A surface that sets arginines beside a small nonpolar loop asks two things of a binder. Charged and polar groups need partners to replace the water they give up, while alanines, valines and prolines call for a close fit in shape. Such a site was offered here by a bacterial type I restriction enzyme R protein N-terminal domain-containing protein, and the binder was an antibody Fv. All structures and changes in binding described here were predicted by computation, and none was measured.

Target sequence: MDRRADIIVTSADHTPQLVVEVKNRTDMSPEWAARLRRNLFAHAAVLPTPFFMLALPDRFYLWKGEHTSGDAPADYVIDASDLLRPYSGGNGAGEESSSGYALELMISSWLHDLLRAEHLAPDERLAWLFDSGLYDAIRHGAVHTEASV

Starting Fv: VH: DVQLQESGPSLVKPSQTLSLTCSVTGDDFEFNSYSWIRKFPGNRLEYMGYVDNDGDTSYNPSLKSRISITRDTSKNQYYLDLNSVTTEDTATYYCANRYGVYWGQGTLVTVSA VL: DIVLTQSPATLSVTPGNSVSLSCRASQSIILVLHWYQQKSHESPRLLIKYAKYRMSGIPSRFRGRGRGTRFRLSINSVETEDFGMYFCQQSLYFPPTFGGGTKLEIK

Predicted complex (target, then binder):
């Protein structure tokens, strides 16, 4: 059984662009998220990439730019409940899942679908993907996880 | 300054359970994940597993049926239990944060009759 | 499991000379390779994270390079304090795995 490691998303030319840290916790504040990011970077826990995301069942926090030390707040705070609903079986979207592994599978499945889409339908819930430049950075790329499926 | 320190027995008999404690100071324990790593005679390192800040664990498949890693945030401690040891479990055992930045000094555990 | 093959097994060097240590992965690990030093009777010390990022306090004579399956650690102008074991580790895929090590001896 695979346990959680960083989810790494590469561009079409195989350059790391996004690291996603998955935490199976809900209703955590932007200040908590910034502290966690600072701790991860201070401990060299994550690969430096142009985008870093902290993904919770109910919320994504996204930072742009390669990191330096600091507790800068996330550039984007995203309601993840509706985005992840199709991957949860519809039950308990936005709630803690039974395990961190289940949440990681939901996130990686969502990312896989996002990267494979030829055209994204207009959707206000996805505006942050385009505004941040994240979608352009990762489209046609690949998701790398420890999941053995 | 972050410090990790192993404690526990240095001699364990075959078939017993090896139990070690790691005490952590100077780290924001509730935000951090911690691991156990061992070094066999002959300089081979093996990552045994980790426990994250939510208490979720990941174990090396080679040890899955015998290993348990737990934590107690109120004590800033986490623990290793390795069941049914044999002489091949003789090694220096290290506690370390999950990301390998901070390590304990290591404790030699010998398994012999 | 990802196998990391380090070479050479032993490297003897006169202080002041430069060396390069090799680590090869059995499959691509992108940049998720780390280098450790372990001196006699000490714990492993993280030198370089993610192939090329030196940890705080590590001298600039240590340089990491590589991506994919082939990685190198260079030590320019080796000092007497540098002798010991050097291990690479990958952590992209669980379980994290270590190479067999390269022993750096002062000639």

Numbering runs sequentially along each chain and follows no antibody scheme. Binder residues carry the prefix VH or VL, and those without one belong to the target. At the start, CDR-H1 lay along the target helix bearing R35, N39 and H43, CDR-H2 faced R4, K23 and R25, and CDR-L2 covered the loop from A44 to P48. Each round edited the incumbent, the best design up to that point.

Round 1 made VH N53→L/V101→A. In CDR-H2, VH N53 had hydrogen-bonded to K23, and in CDR-H3, VH V101 had only grazed H43. Following these edits, the target was predicted to be bound better than by the starting design, and the variant became the incumbent. The leucine rested against K23 and the alanine against H43. VH D28 also gained a salt bridge to R38 and a hydrogen bond to N39, while VL I30 left P16. Leucine may have suited the lysine's hydrocarbon stem, and alanine may have let the helix sit closer, but neither edit could be credited alone.

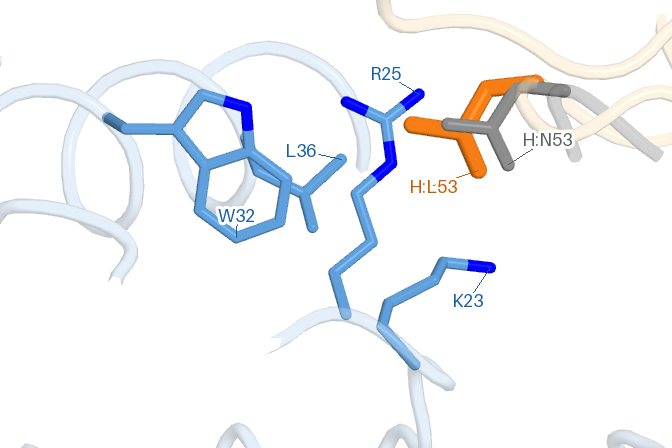
VH N53→L, with the old side chain in gray, the new one in orange, and target K23, R25, W32 and L36 in blue. Only one of the repeated predictions is pictured each time, with dashes for its possible hydrogen bonds; a bond that most other predictions lack is treated as absent in the text.

Round 2 made VH D28→L/Y50→R. In CDR-H1, VH D28 had formed salt bridges with R35 and R38 and a hydrogen bond with N39, whereas VH Y50 in CDR-H2 had brushed R4. Introducing the pair lowered predicted binding, and the incumbent stayed. The leucine scarcely reached N39, the arginine made only glancing contact with R3, A5 and E146, and the links from VH N32 to H43 and from VH D54 to R25 lost a hydrogen bond and a salt bridge respectively. Removing a carboxylate that served two arginines was the likelier cause, though a new positive charge near R3 may have contributed.

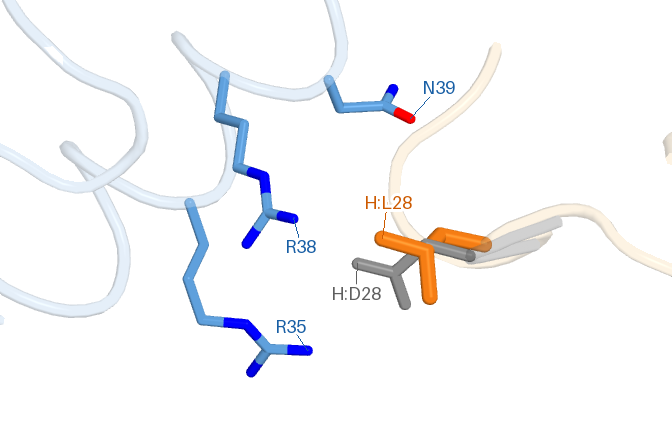
VH D28→L beside target R35, R38 and N39.

Round 3 made VH N32→T in CDR-H1, where the asparagine had lain against N39 and H43 and hydrogen-bonded to both. The binder with this edit roughly matched the incumbent in predicted binding and was not carried forward. Threonine kept only the bond to N39, which also gained a hydrogen bond from the VH F31 backbone and lost one from VH D28. A small, neutral, polar side chain apparently allowed the network to rearrange at little cost.

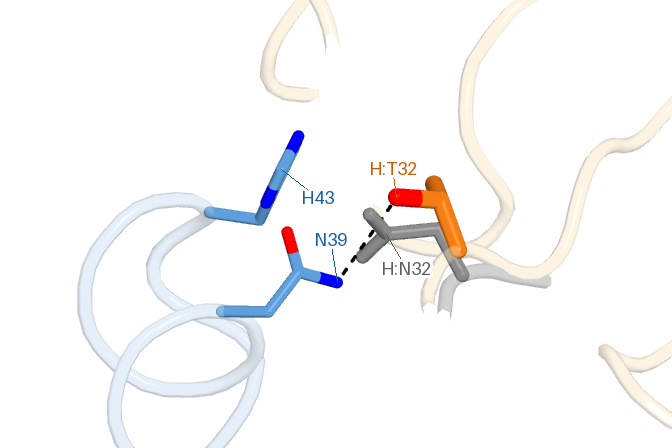
VH N32→T with target N39 and H43.

Round 4 made VL Y53→V in CDR-L2, replacing a ring that had leaned on P48. The edit probably made no real difference to modelled binding, and the tyrosine stayed. Valine met P48 too, suggesting that this contact needed nonpolar surface but not an aromatic ring.

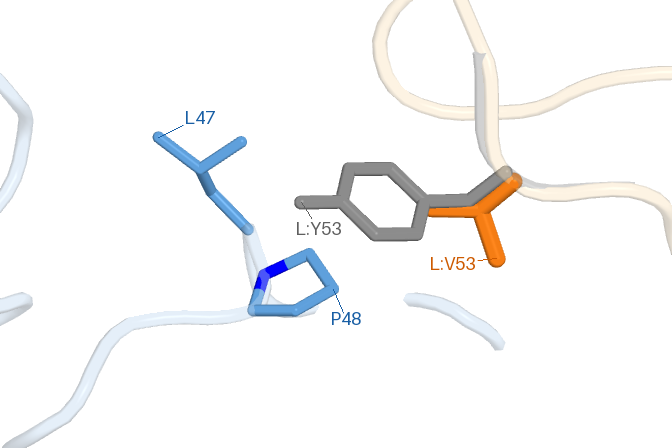
VL Y53→V near target L47 and P48.

Round 5 made VH S58→F in CDR-H2, where the serine had hydrogen-bonded to the backbone of D2. Following the edit, the target was expected to be bound about as well as by the incumbent, which was retained. Phenylalanine lay across D2 and R3, and VL K49 lost its hydrogen bond to the A44 backbone. The added surface seemingly did no more than offset the lost polar contacts.

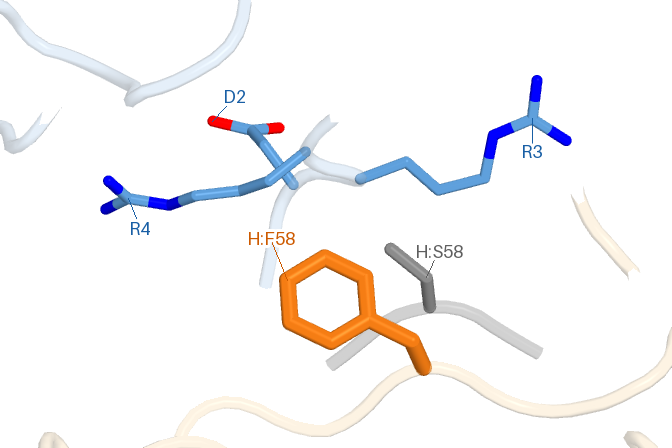
VH S58→F alongside target D2, R3 and R4.

Round 6 made VH N97→S in CDR-H3, where the asparagine had pressed against H43. Introducing serine raised predicted binding, and this design became the incumbent. The serine itself hardly met H43. Elsewhere VH D54 gained a salt bridge to R4, while VH Y99 left L40 and the VL F94 backbone lost its hydrogen bond to E146. These contacts did not clearly explain the gain, although a smaller side chain may have eased crowding around the histidine.

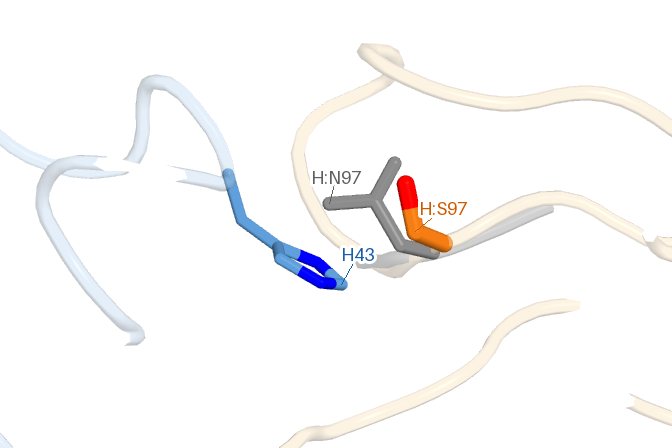
VH N97→S next to target H43.

Round 7 made VH N32→W/VL Y93→W. The asparagine had bridged N39 and H43, and the tyrosine, in CDR-L3, had rested on E146. The binder with both tryptophans was predicted to underperform the incumbent by a wide margin and was dropped. Yet both rings found partners. VH W32 touched N39, L40, H43 and A45 and hydrogen-bonded to H43, while VL W93 spread over E146, A147 and V149. The asparagine's bond to N39 was gone, however, as was the salt bridge from VH D54 to R4. Bulk against the helix was a plausible cause, though the edits were not separated.

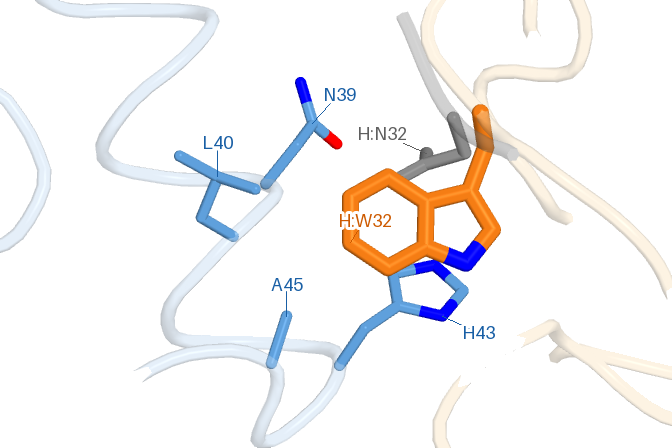
VH N32→W among target N39, L40, H43 and A45.

Round 8 made VL V32→L in CDR-L1, where the valine had only just reached I8. The edit probably had little effect on computed binding and was not kept. Leucine made fuller contact with I8, and VL Y50 gained a hydrogen bond to the A44 backbone, but filling this small gap appeared to be worth little.

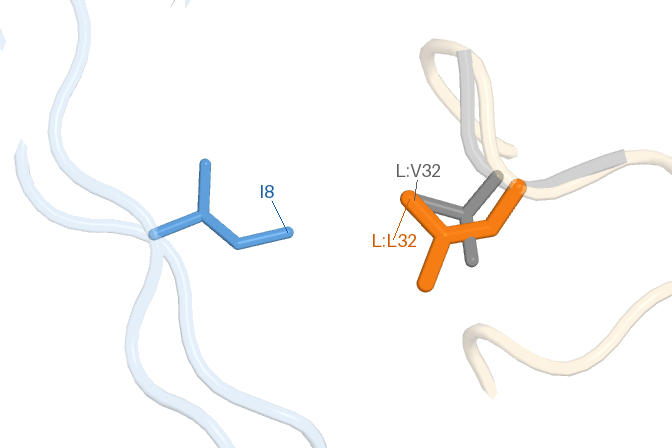
VL V32→L facing target I8.

Round 9 made VH Y99→P in CDR-H3, where the tyrosine had sat against A45. Following the edit, the target was predicted to be bound better than by the incumbent, so the proline was carried forward. It fitted against both A44 and A45. VH S97 now settled onto H43 and hydrogen-bonded to it, and VL I30 reached I8. In exchange, A44 lost its contact with VL M55 and its hydrogen bond from VL K49, and VH D54 lost its bridge to R4. Proline restricts the backbone, and it may have held CDR-H3 in a shape that suited the histidine and the two alanines.

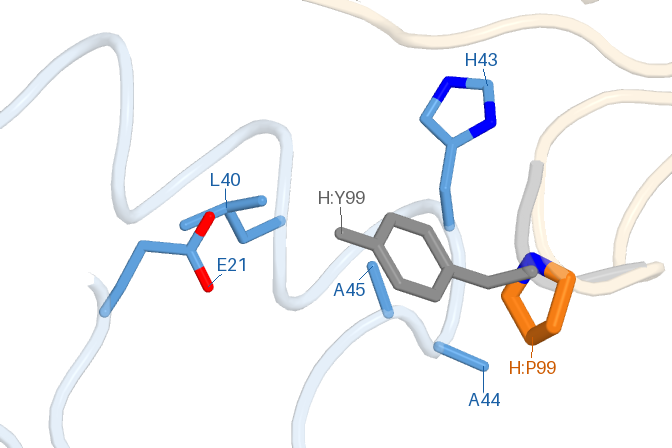
VH Y99→P with target E21, L40, H43, A44 and A45.

Round 10 made VL Y93→D in CDR-L3, removing a ring that had covered E146 and V149. Introducing aspartate left predicted binding essentially intact, and the incumbent stood. The new residue merely skimmed E146 and A147. Since even an acid near a glutamate was tolerated, the ring's contacts probably contributed little.

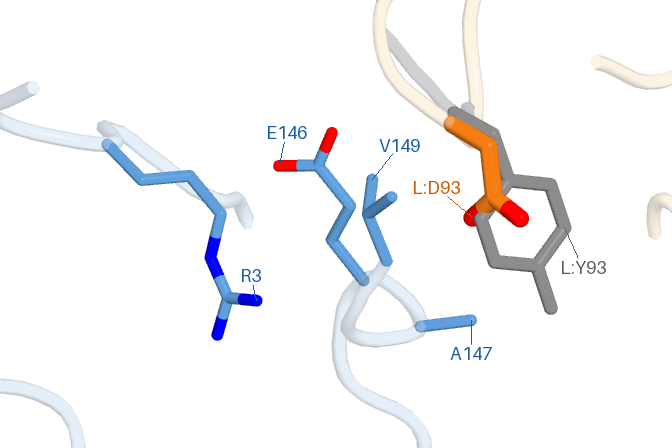
VL Y93→D near target R3, E146, A147 and V149.

Round 11 made VH Y50→E in CDR-H2, where the tyrosine had been in faint contact with R4. The binder with glutamate came out about level with the incumbent in the prediction and was set aside. The glutamate found no stable partner, so a complementary charge near arginines seemingly brought nothing without the geometry to pair with them.

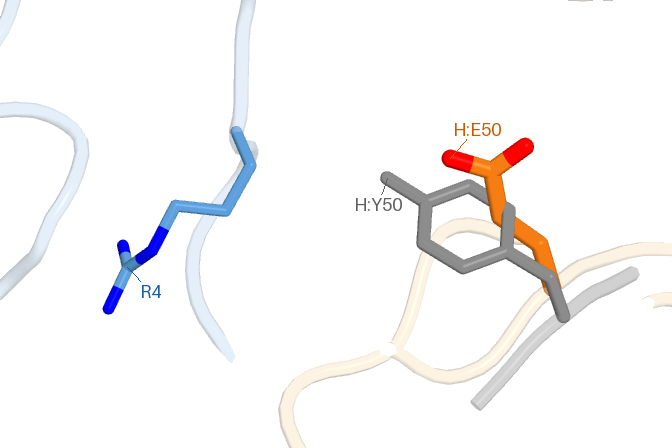
VH Y50→E and target R4.

Round 12 made VH D28→S/E30→T in CDR-H1. The aspartate had engaged R35, R38 and N39, while the glutamate by then only grazed R35. The pair probably impaired binding severely, according to the prediction, and was rejected. Neither new residue held a steady contact, and the neighbours loosened: VH D27 lost its hydrogen bond to H43, VH F31 came off R35, and VH N32 no longer lay snugly on N39. Together with round 2, this pointed to VH D28 as an anchor for the loop, although it was never edited alone.

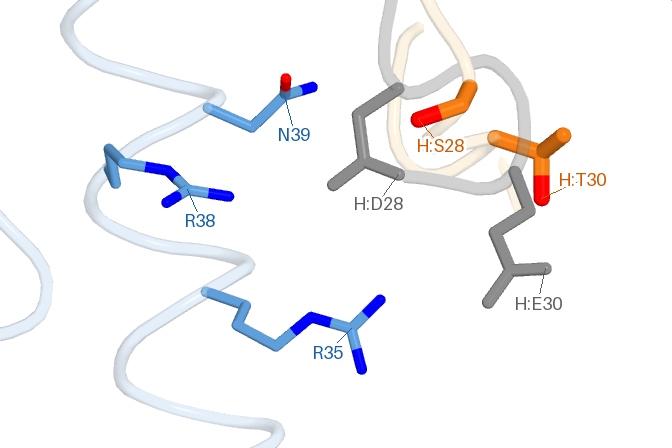
VH D28→S/E30→T opposite target R35, R38 and N39.

Round 13 made VH N32→D, exchanging the CDR-H1 amide that had bonded to N39 and H43 for a carboxylate of nearly the same shape. Following the edit, the target was predicted to be bound far worse than by the incumbent, which remained. The aspartate kept only a trace of contact with N39, and the Fv shifted on the target. VH D28 lost both salt bridges, and VH D27 lost its bond to H43. Unlike asparagine and threonine, a charged aspartate side chain cannot donate a hydrogen bond, and its charge was likely costly to bury in an already acidic loop.

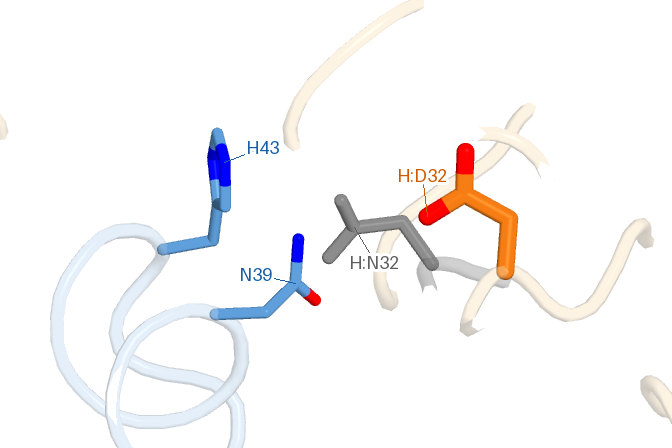
VH N32→D beside target N39 and H43.

Round 14 made VL F94→Q in CDR-L3. The phenylalanine had lain against R3, with its backbone hydrogen-bonded to E146. Introducing glutamine left expected binding about where it was, and the edit was not adopted. Both contacts dwindled to a light touch, again suggesting that CDR-L3 bore little of the load.

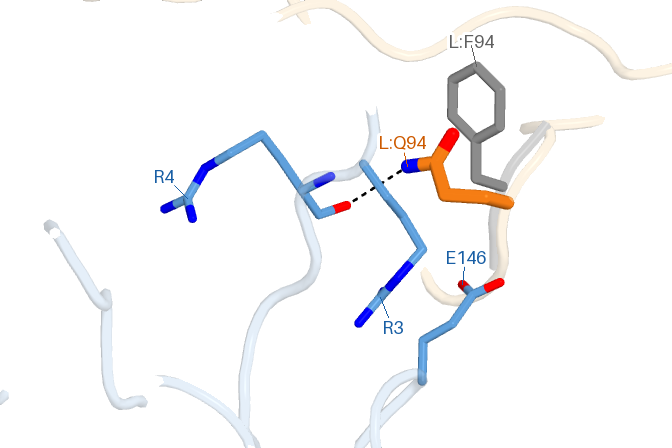
VL F94→Q with target R3, R4 and E146.

Round 15 made VH S97→E in CDR-H3, where the serine had nestled against H43 and hydrogen-bonded to it. The binder with glutamate fell far short of the incumbent in predicted binding and was discarded. Glutamate hardly engaged H43, and VH D28 lost its hold on R38 and N39, although VL K49 and VL Y50 gained hydrogen bonds to the target backbone. With serine favored over asparagine and strongly over glutamate, the likely reading was a tight space ill suited to a long, charged side chain.

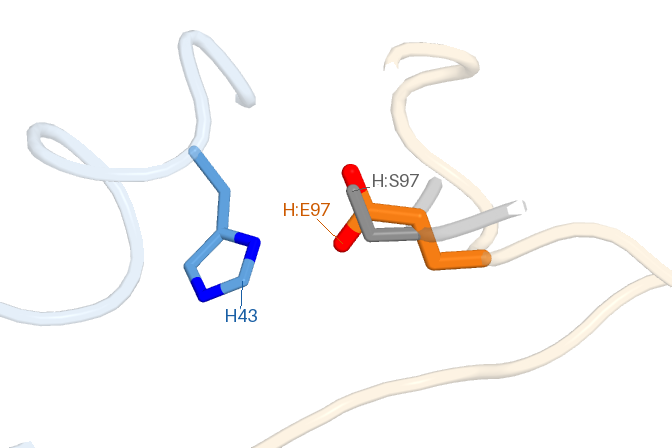
VH S97→E next to target H43.

Round 16 made VH Y50→F, taking the hydroxyl from the CDR-H2 tyrosine that had brushed R4. The edit probably made no appreciable difference to modelled binding, and the incumbent was kept. Phenylalanine only grazed R3, consistent with a position on the fringe of the interface.

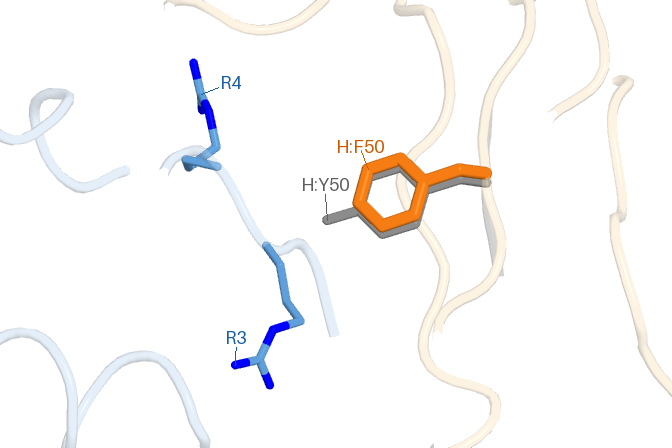
VH Y50→F near target R3 and R4.

The best design overall was the one reached in round 9, carrying VH N53→L/N97→S/Y99→P/V101→A with VL unchanged. It was predicted to bind far better than the starting Fv, and its interface was modelled with confidence.

Final Fv: VH: DVQLQESGPSLVKPSQTLSLTCSVTGDDFEFNSYSWIRKFPGNRLEYMGYVDLDGDTSYNPSLKSRISITRDTSKNQYYLDLNSVTTEDTATYYCASRPGAYWGQGTLVTVSA VL: DIVLTQSPATLSVTPGNSVSLSCRASQSIILVLHWYQQKSHESPRLLIKYAKYRMSGIPSRFRGRGRGTRFRLSINSVETEDFGMYFCQQSLYFPPTFGGGTKLEIK

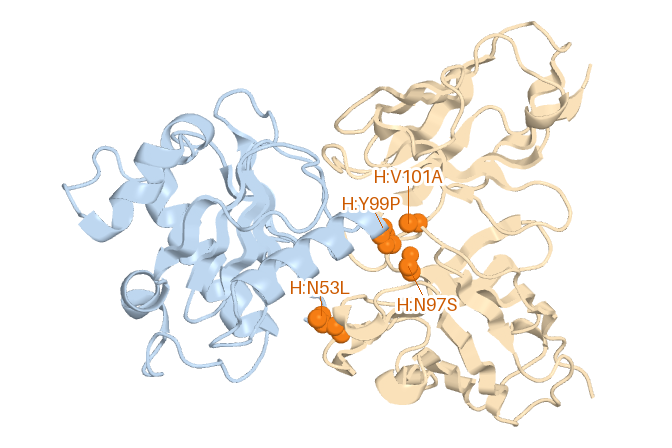
The whole final complex, with the target in pale blue, the binder in pale orange, and the side chains that differ from the start as orange spheres.

The predictions favored, above all, a binder that held the target helix from W32 to H43. In CDR-H1, that meant an aspartate at VH 28 for R35, R38 and N39, and a compact, neutral hydrogen-bonding residue at VH 32, either asparagine or threonine. In CDR-H3, they favored compact residues around H43, A44 and A45: serine at VH 97 and proline at VH 99. Alanine at VH 101 and leucine at VH 53, the latter against K23, were favored as a pair. VH D27 and VH F31 on the helix, VH D52 and VH D54 opposite R4 and R25, and VL Y50 along the nonpolar loop completed the modelled interface, though no edit tested them.

The predictions were largely indifferent to the single edits tried at VH 50 and 58 and at VL 32, 53, 93 and 94. They ran strongly against acids at VH 32 or VH 97 and, on the evidence of paired edits, against bulk at VH 32 or loss of the acid at VH 28. Even on this arginine-rich site, they favored negative charge only where it could meet a positive partner directly.